The binder covers a surface of an Asp23/Gls24 family envelope stress response protein made up of an exposed β-strand and the helices and loops on either side of it. All structures here are computer models, and every effect on binding is predicted from them, not measured.

Target sequence: MEDNTMDFQNTDLRGGSLQISTEVIGKIARCAALEIDGVAEVSCGRQNKKLKDLLEASSIQSPVVVEMRDGTANITLNLMMSFGARIPAVAEKVQENVKNAVQNMTNVTVSRVNLVIAGLAETTAAEK

Starting design, a 64-residue minibinder: SLDDESGRLFFLTIFIDDDGNRVIIVYVEDKNGEIRPYTYRFSKDDPEAYEELWEIIKKAFGLN

Modelled complex:
């Protein structure tokens, strides 16, 4: 009767309104973020138990979190930025590229792209 | 404040709200292990928003 799990009902039912799972959306978003110069990794960086407790387990467990509401996606990406990157400019480029890539490839409207900058990718010494 | 006396940056988040404002939330872990958020908003029409955001980020990461 109500064997519909929330995720099962909201994901890809063949012939339904949405064929693309949040997992696929996340993969597209990850690739789009990595295209931008200044993004070193899509990674949570320093994972901390206290951070997970603070943000609820599901919001930081993965470097890419996709939440669907009314057919729109709210995407959260955990990034490691390159040392020396102009983070505000890089962040804006990431947000635009991710939104465009997801919308173009999935027909899913992206309402917001949130960037969590978990750290800088250190090359230890100065640049070579 | 985001000076290093109170704690160390844990991570920060950046997003653009529905009005187009840039929002940064800096999460700092103090020496007691408590996480504190500091929220800053910059108007999309603020021509200095990039520099102000950059200064906050530099302080958060301990950059000069």
């Amino acid at each position: 009767m109500e064997d519909n799990t929330m995720d099962f009902q909201n994901t890809d039912l063949r012939g339904g309104s949405l064929q693309i799972s949040t997992e696929v959306i996340g993969k597209i978003a990850r690739c789009a973020a990595l295209e931008i110069d200044g993004v070193a990794e899509v990674s949570c960086g320093r994972q901390n138990k206290k951070l997970k407790d603070l943000l609820e387990a599901s919001s930081i467990q993965s470097p890419v979190v996709v939440e669907m509401r009314d057919g729109t996606a709210n995407i959260t990406l955990n990034l490691m930025m390159s040392f020396g990157a102009r983070i505000p400019a890089v962040a804006e480029k990431v947000q635009e590229n991710v939104k465009n890539a997801v919308q173009n490839m999935t027909n899913v409207t992206v309402s917001r792209v949130n960037l969590v900058i978990a750290g800088l990718a250190e090359t230890t010494a100065a640049e070579k | 404040s985001l000076d290093d006396e109170s704690g160390r940056l844990f991570f920060l988040t950046i997003f653009i709200d529905d009005d187009g404002n840039r929002v940064i939330i800096v999460y700092v872990e103090d020496k007691n292990g408590e996480i504190r958020p500091y929220t800053y908003r910059f108007s999309k029409d603020d021509p200095e928003a990039y520099e102000e955001l950059w200064e906050i980020i530099k302080k958060a990461f301990g950059l000069n």

At the start, the binder's first strand pairs with the target strand, with backbone hydrogen bonds from binder L12 and I14 to target I117 and L115. The binder's helix lays Y50, L53, W54, I57 and F61 over a largely nonpolar patch around target I87 and P88. Binder D18, R22 and E29 form salt bridges with target R112, E92 and K50, respectively. Each trial makes its replacements in the template, meaning the best design so far, and is judged against it.

Trial 1 makes G33Y, and the predicted consequence is stronger binding. In the binder's third strand, G33 only grazes target K50, whereas Y33 forms a backbone hydrogen bond to it. Tyrosine has a less flexible backbone than glycine and may steady this segment. Binder F10 loses its contact with target N48, but the variant becomes the template.

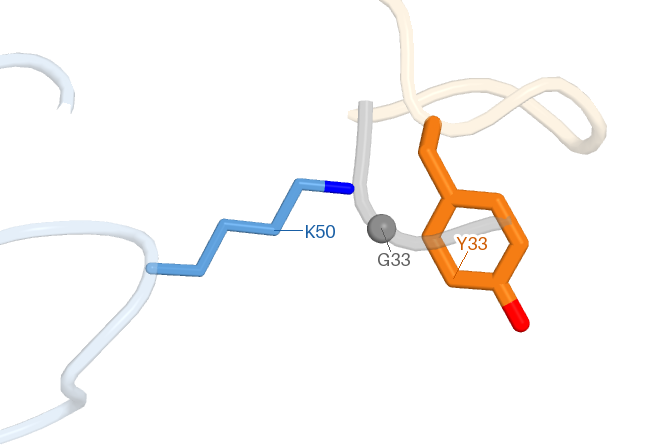
G33Y beside target K50, with the old side chain in gray, the new one in orange and target residues in blue. Each close-up shows one of several predicted models, with close polar atoms joined by dashes; some don't hold up in repeat predictions, and the text doesn't count them.

Trial 2 sets K58E against the template, and the computed advantage lies heavily with the template. K58, in the binder's helix, has no stable contact with the target, yet the variant cannot be placed reliably. The contacts do not explain this, although reversing the charge could disturb the helix's own electrostatics.

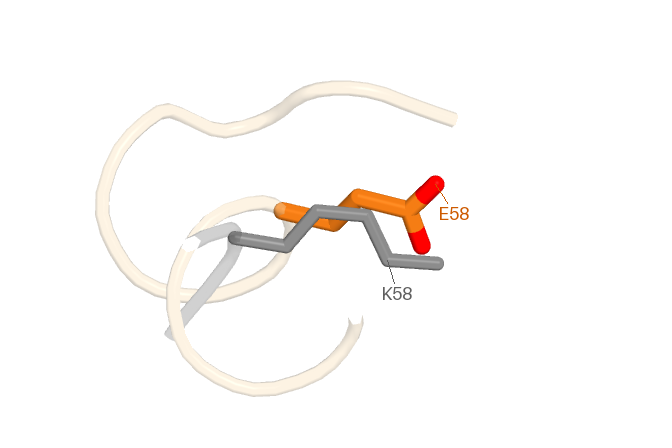
K58E, with the variant laid onto the earlier design's pose and no target residue near enough to draw.

In trial 3, F10W with I35T appears to impair predicted binding severely. In the template, F10 of the first strand rests on target L51, and I35 of the third strand on target L54. The variant has no dependable binding mode. A bulkier ring or a smaller, polar threonine could each spoil the fit against these leucines, but their effects cannot be separated.

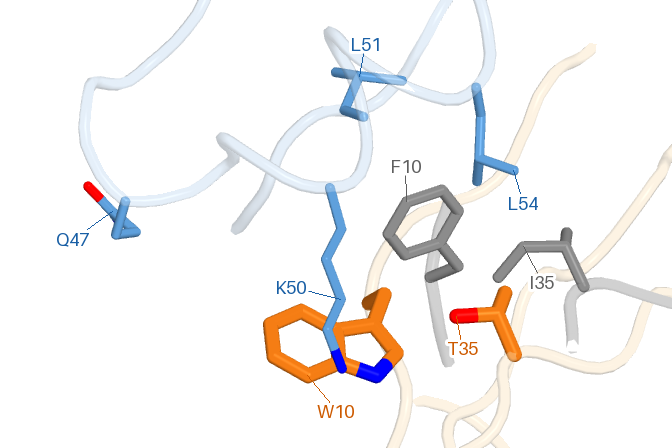
F10W and I35T with target Q47, K50, L51 and L54.

For trial 4, consider F10E with T13I, which greatly worsens modelled binding. Both lie in the first strand, where F10 meets target L51 and T13 only brushes target L115 and V116. No convincing complex emerges. Placing a carboxylate against leucine is a plausible cost, though T13I may also contribute.

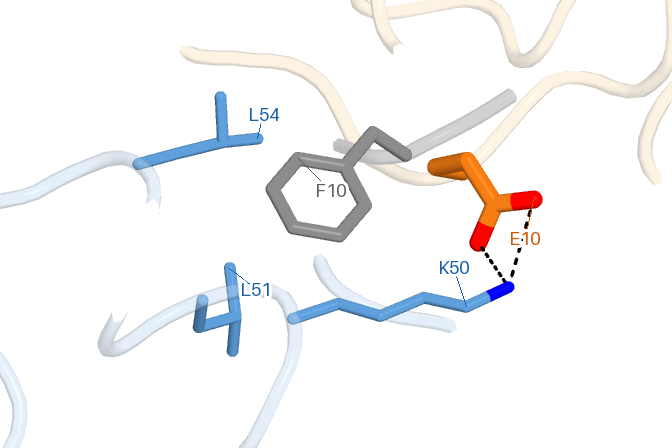
F10E with target K50, L51 and L54.

In trial 5, I14L with P37R is likely an improvement in predicted binding. Binder L14 keeps the backbone pairing with target L115, while the backbone hydrogen bond to target Q95 is absent from this model. Position 37, in the third strand, makes no lasting target contact as either proline or arginine. The contacts leave the gain unexplained. Removing a proline may regularize the binder's sheet, or leucine may fit better, and both replacements pass into the template.

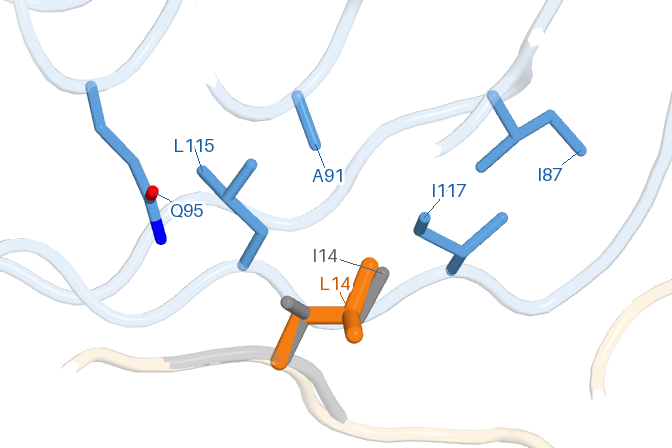
I14L with target I87, A91, Q95, L115 and I117.

For binding to the target, F15W in trial 6 is predicted to be very harmful. F15, in the first strand, lies against target R112 and N114. Tryptophan touches the same residues, and binder Y27 even gains a contact with target L54. The contacts therefore do not account for the decline, though the larger indole may sit less comfortably in the same space.

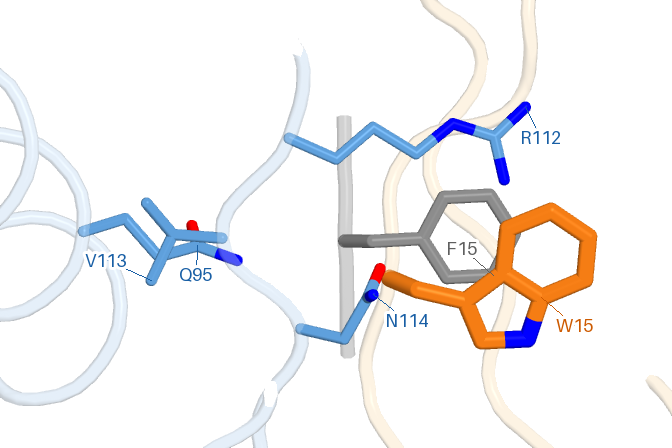
F15W with target Q95, R112, V113 and N114.

Trial 7 combines F15Y and W54A, and the expected consequence is much weaker binding. In the template, F15 lies on target R112 and N114, while W54 of the helix covers target R86, I87 and P88. The variant's position on the target is uncertain. Alanine removes a broad packing surface and tyrosine adds a hydroxyl, and either could be responsible.

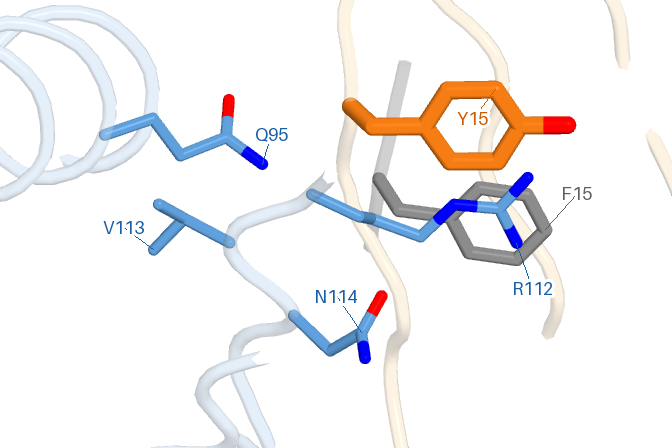
F15Y with target Q95, R112, V113 and N114.

Trial 8 compares L12F with the template, and the prediction strongly favors the template. Binder L12 both pairs its backbone with target I117 and packs against that residue. With phenylalanine, no reliable arrangement is found. The side chain is still hydrophobic, so the likely difficulty is fitting a larger, rigid ring where the strands meet.

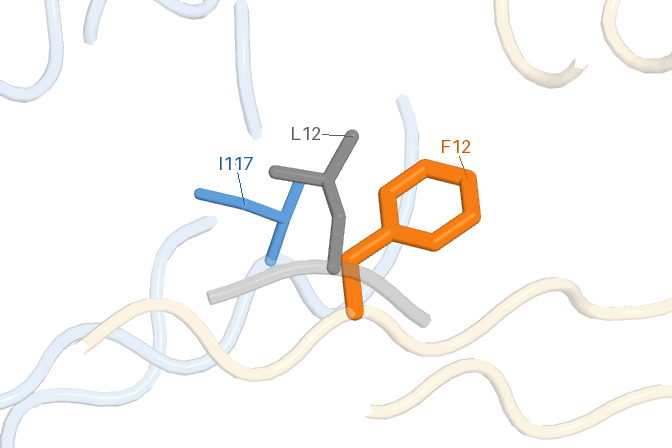
L12F beside target I117.

In trial 9, L12Q appears to impair modelled binding sharply. Glutamine is close to leucine in size, but it offers a polar amide to nonpolar target I117, and the complex is again poorly defined. Together with L12F, this suggests that the position needs both the shape and the hydrophobicity of leucine.

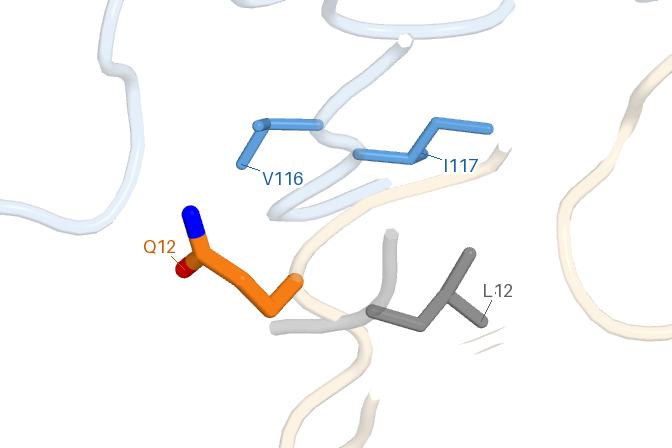
L12Q, laid onto the earlier design's pose, with target V116 and I117.

For trial 10, consider F15E, which tends to worsen predicted binding. Glutamate keeps the contact with target N114 but loses the one with R112, and no salt bridge takes its place despite the opposite charges. Binder I35 gains a contact with target L54, which does not offset the change. A flat ring seems to serve better against this arginine than a carboxylate does.

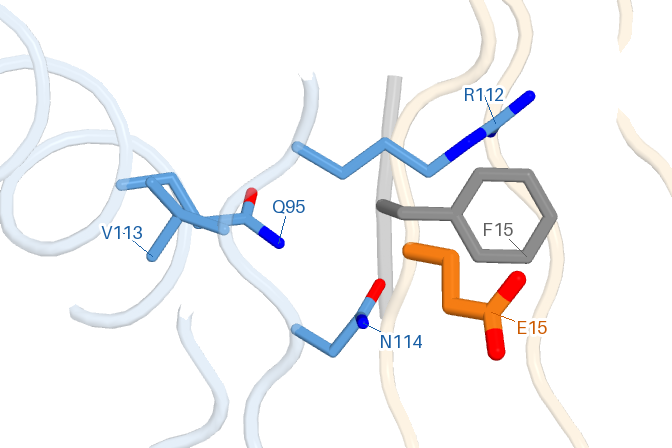
F15E with target Q95, R112, V113 and N114.

In trial 11, F61M is likely an improvement in computed binding. Near the end of the binder's helix, F61 touches target I87, I117, G119 and L120. Methionine gives up I117 and retains the others. Its flexible, nonpolar chain may adapt to the target loop more easily than a rigid ring, which would make fit more important than the breadth of contact. M61 joins the template.

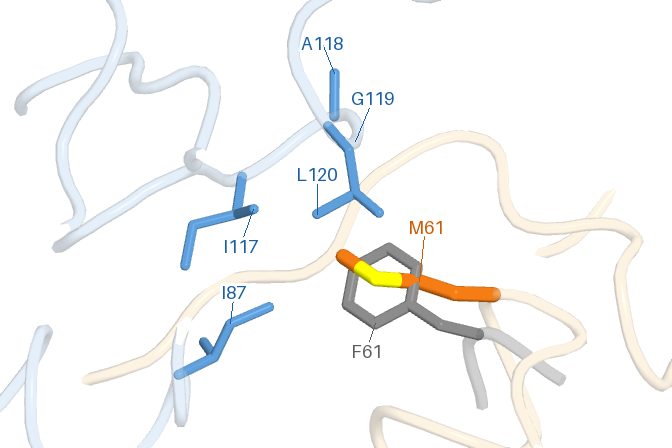
F61M with target I87, I117, A118, G119 and L120.

For binding to the target, E51M in trial 12 is predicted to be highly detrimental. In the current template, E51 of the helix forms a salt bridge with target R86. Methionine has similar reach but no charge, and the variant cannot be positioned with confidence. Loss of the ion pair is the simplest interpretation.

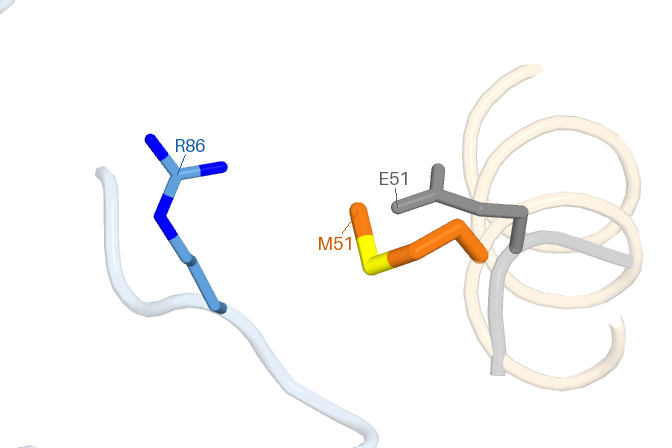
E51M beside target R86.

Trial 13 makes F15R, with greatly weakened binding as the modelled consequence. The ring that lies on target R112 and N114 gives way to a positive side chain, and no trustworthy complex results. Repulsion from R112 may contribute. Since glutamate and tryptophan also fall short, the broader preference seems to be for an uncharged ring of phenylalanine's size.

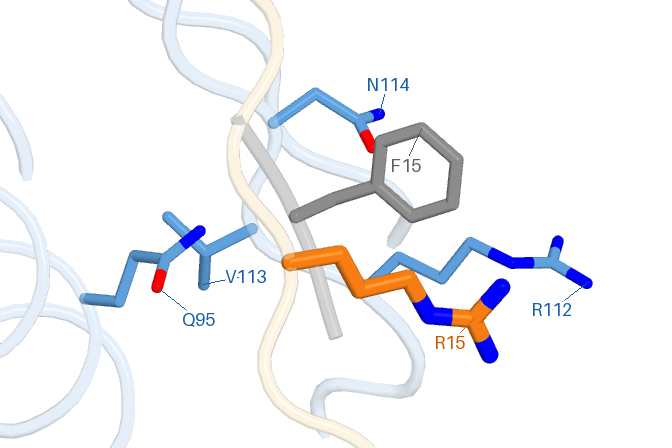
F15R with target Q95, R112, V113 and N114.

Trial 14 sets K58E against the updated template, and the predicted advantage again goes to the template by a wide margin. Binder K58 still has no regular partner on the target, and the variant again lacks a clear placement. The repeat points to an indirect role for this lysine.

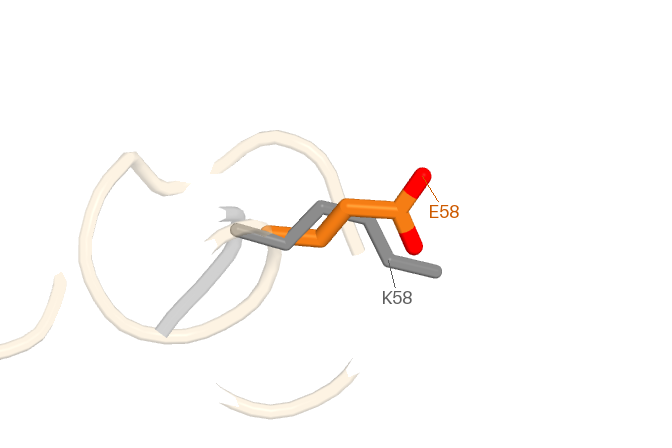
K58E, with no target residue near enough to draw.

In trial 15, W54E appears to impair computed binding severely. The indole of binder W54 spreads over target R86, I87 and P88, whereas the glutamate variant finds no settled position. Although a carboxylate could in principle pair with R86, it is probably a poor cover for the isoleucine and proline.

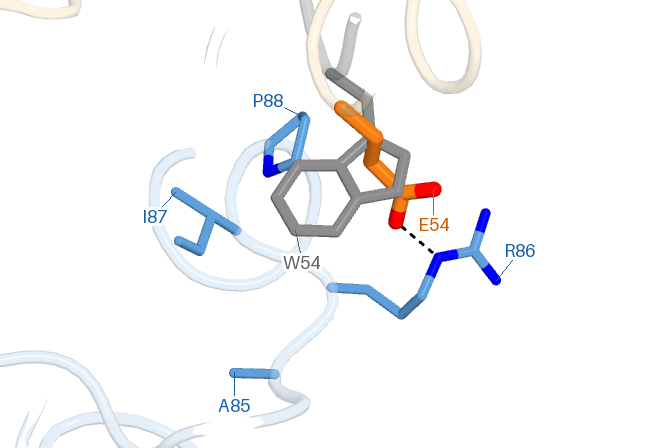
W54E with target A85, R86, I87 and P88.

For trial 16, consider W54M, which is expected to worsen binding greatly. Methionine keeps a nonpolar side chain opposite target R86, I87 and P88, yet it too yields no credible complex. Hydrophobicity alone thus seems insufficient, and the broad, flat face of tryptophan is probably what suits this patch.

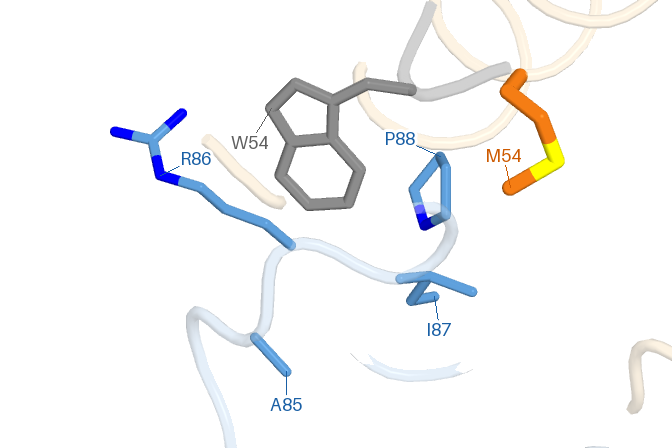
W54M with target A85, R86, I87 and P88.

In trial 17, I16T with K58E is likely a major setback for predicted binding. I16, in the first strand, makes only glancing contact with target Q95 and R112, and binder K58 makes none that persists. The variant's binding mode is unresolved. K58E alone is enough for such a decline, so little can be concluded about I16T.

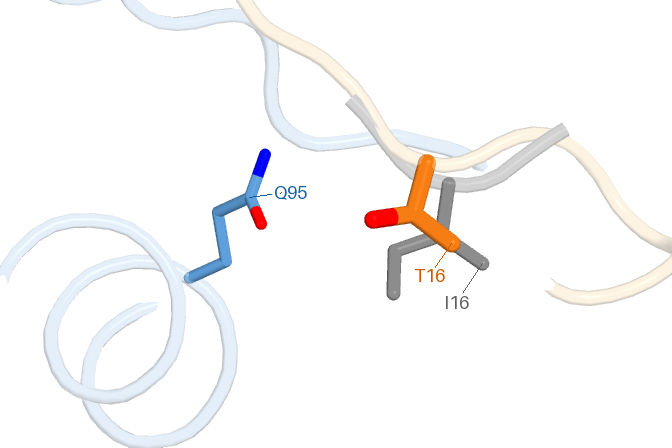
I16T beside target Q95.

For binding to the target, F10V with E51M in trial 18 is predicted to be very damaging. In this template, binder F10 leans on target K50 and binder E51 pairs with target R86. The variant has no well-supported placement. Valine offers less packing surface than phenylalanine, but E51M already fares badly alone, so the effect of F10V is unknown.

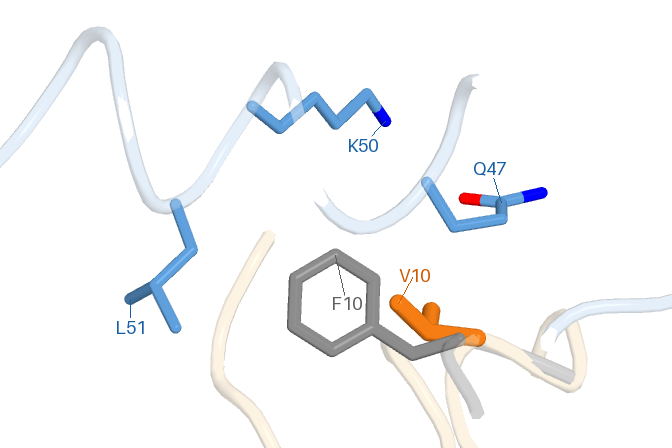
F10V, laid onto the earlier design's pose, with target Q47, K50 and L51.

The best design overall is the template established in trial 11, which carries G33Y, I14L, P37R and F61M. Its interface is modelled with confidence, and its predicted binding is far better than that of the starting design.

Final sequence: SLDDESGRLFFLTLFIDDDGNRVIIVYVEDKNYEIRRYTYRFSKDDPEAYEELWEIIKKAMGLN

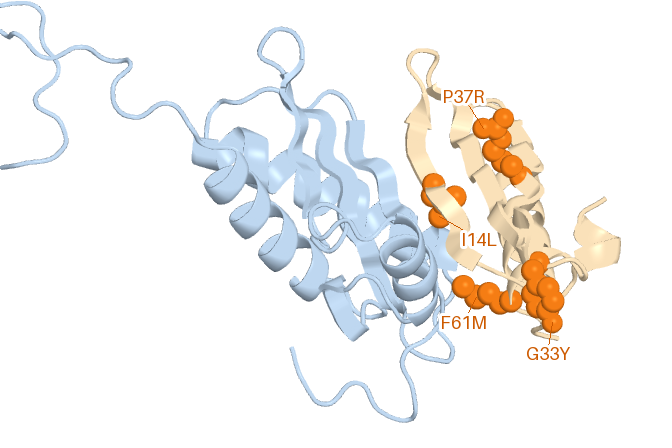
The whole final complex, with the target in pale blue, the binder in pale orange and the side chains that differ from the start as orange spheres.

Against this target, the predictions favor a binder strand that pairs with target L115 and I117 through the backbone at positions 14 and 12. In the final model, binder L14 also recovers the backbone hydrogen bond to target Q95. Along this strand, position 12 prefers leucine to an aromatic or polar side chain. Position 15 prefers phenylalanine against target R112 and N114, over a larger ring or either charge. Binder F10 and F11 add packing, although F10 is replaced only alongside other residues and F11 is untested.

On the binder's helix, the predictions favor tryptophan at 54 over target R86, I87 and P88, flexible methionine at 61 against target I87, G119 and L120, and glutamate at 51 opposite target R86. Binder Y50, L53 and I57 complete this face, and the salt bridges from binder D18, R22 and E29 persist, though none of these is varied. In the third strand, tyrosine is preferred to glycine at 33, while R37 is supported only jointly with L14. The changes to avoid, on these predictions, are enlarging the side chain or making it polar at 12 or 15, shrinking it at 54, removing the charge at 51, and reversing the charge at 58, even though that lysine has no steady contact with the target.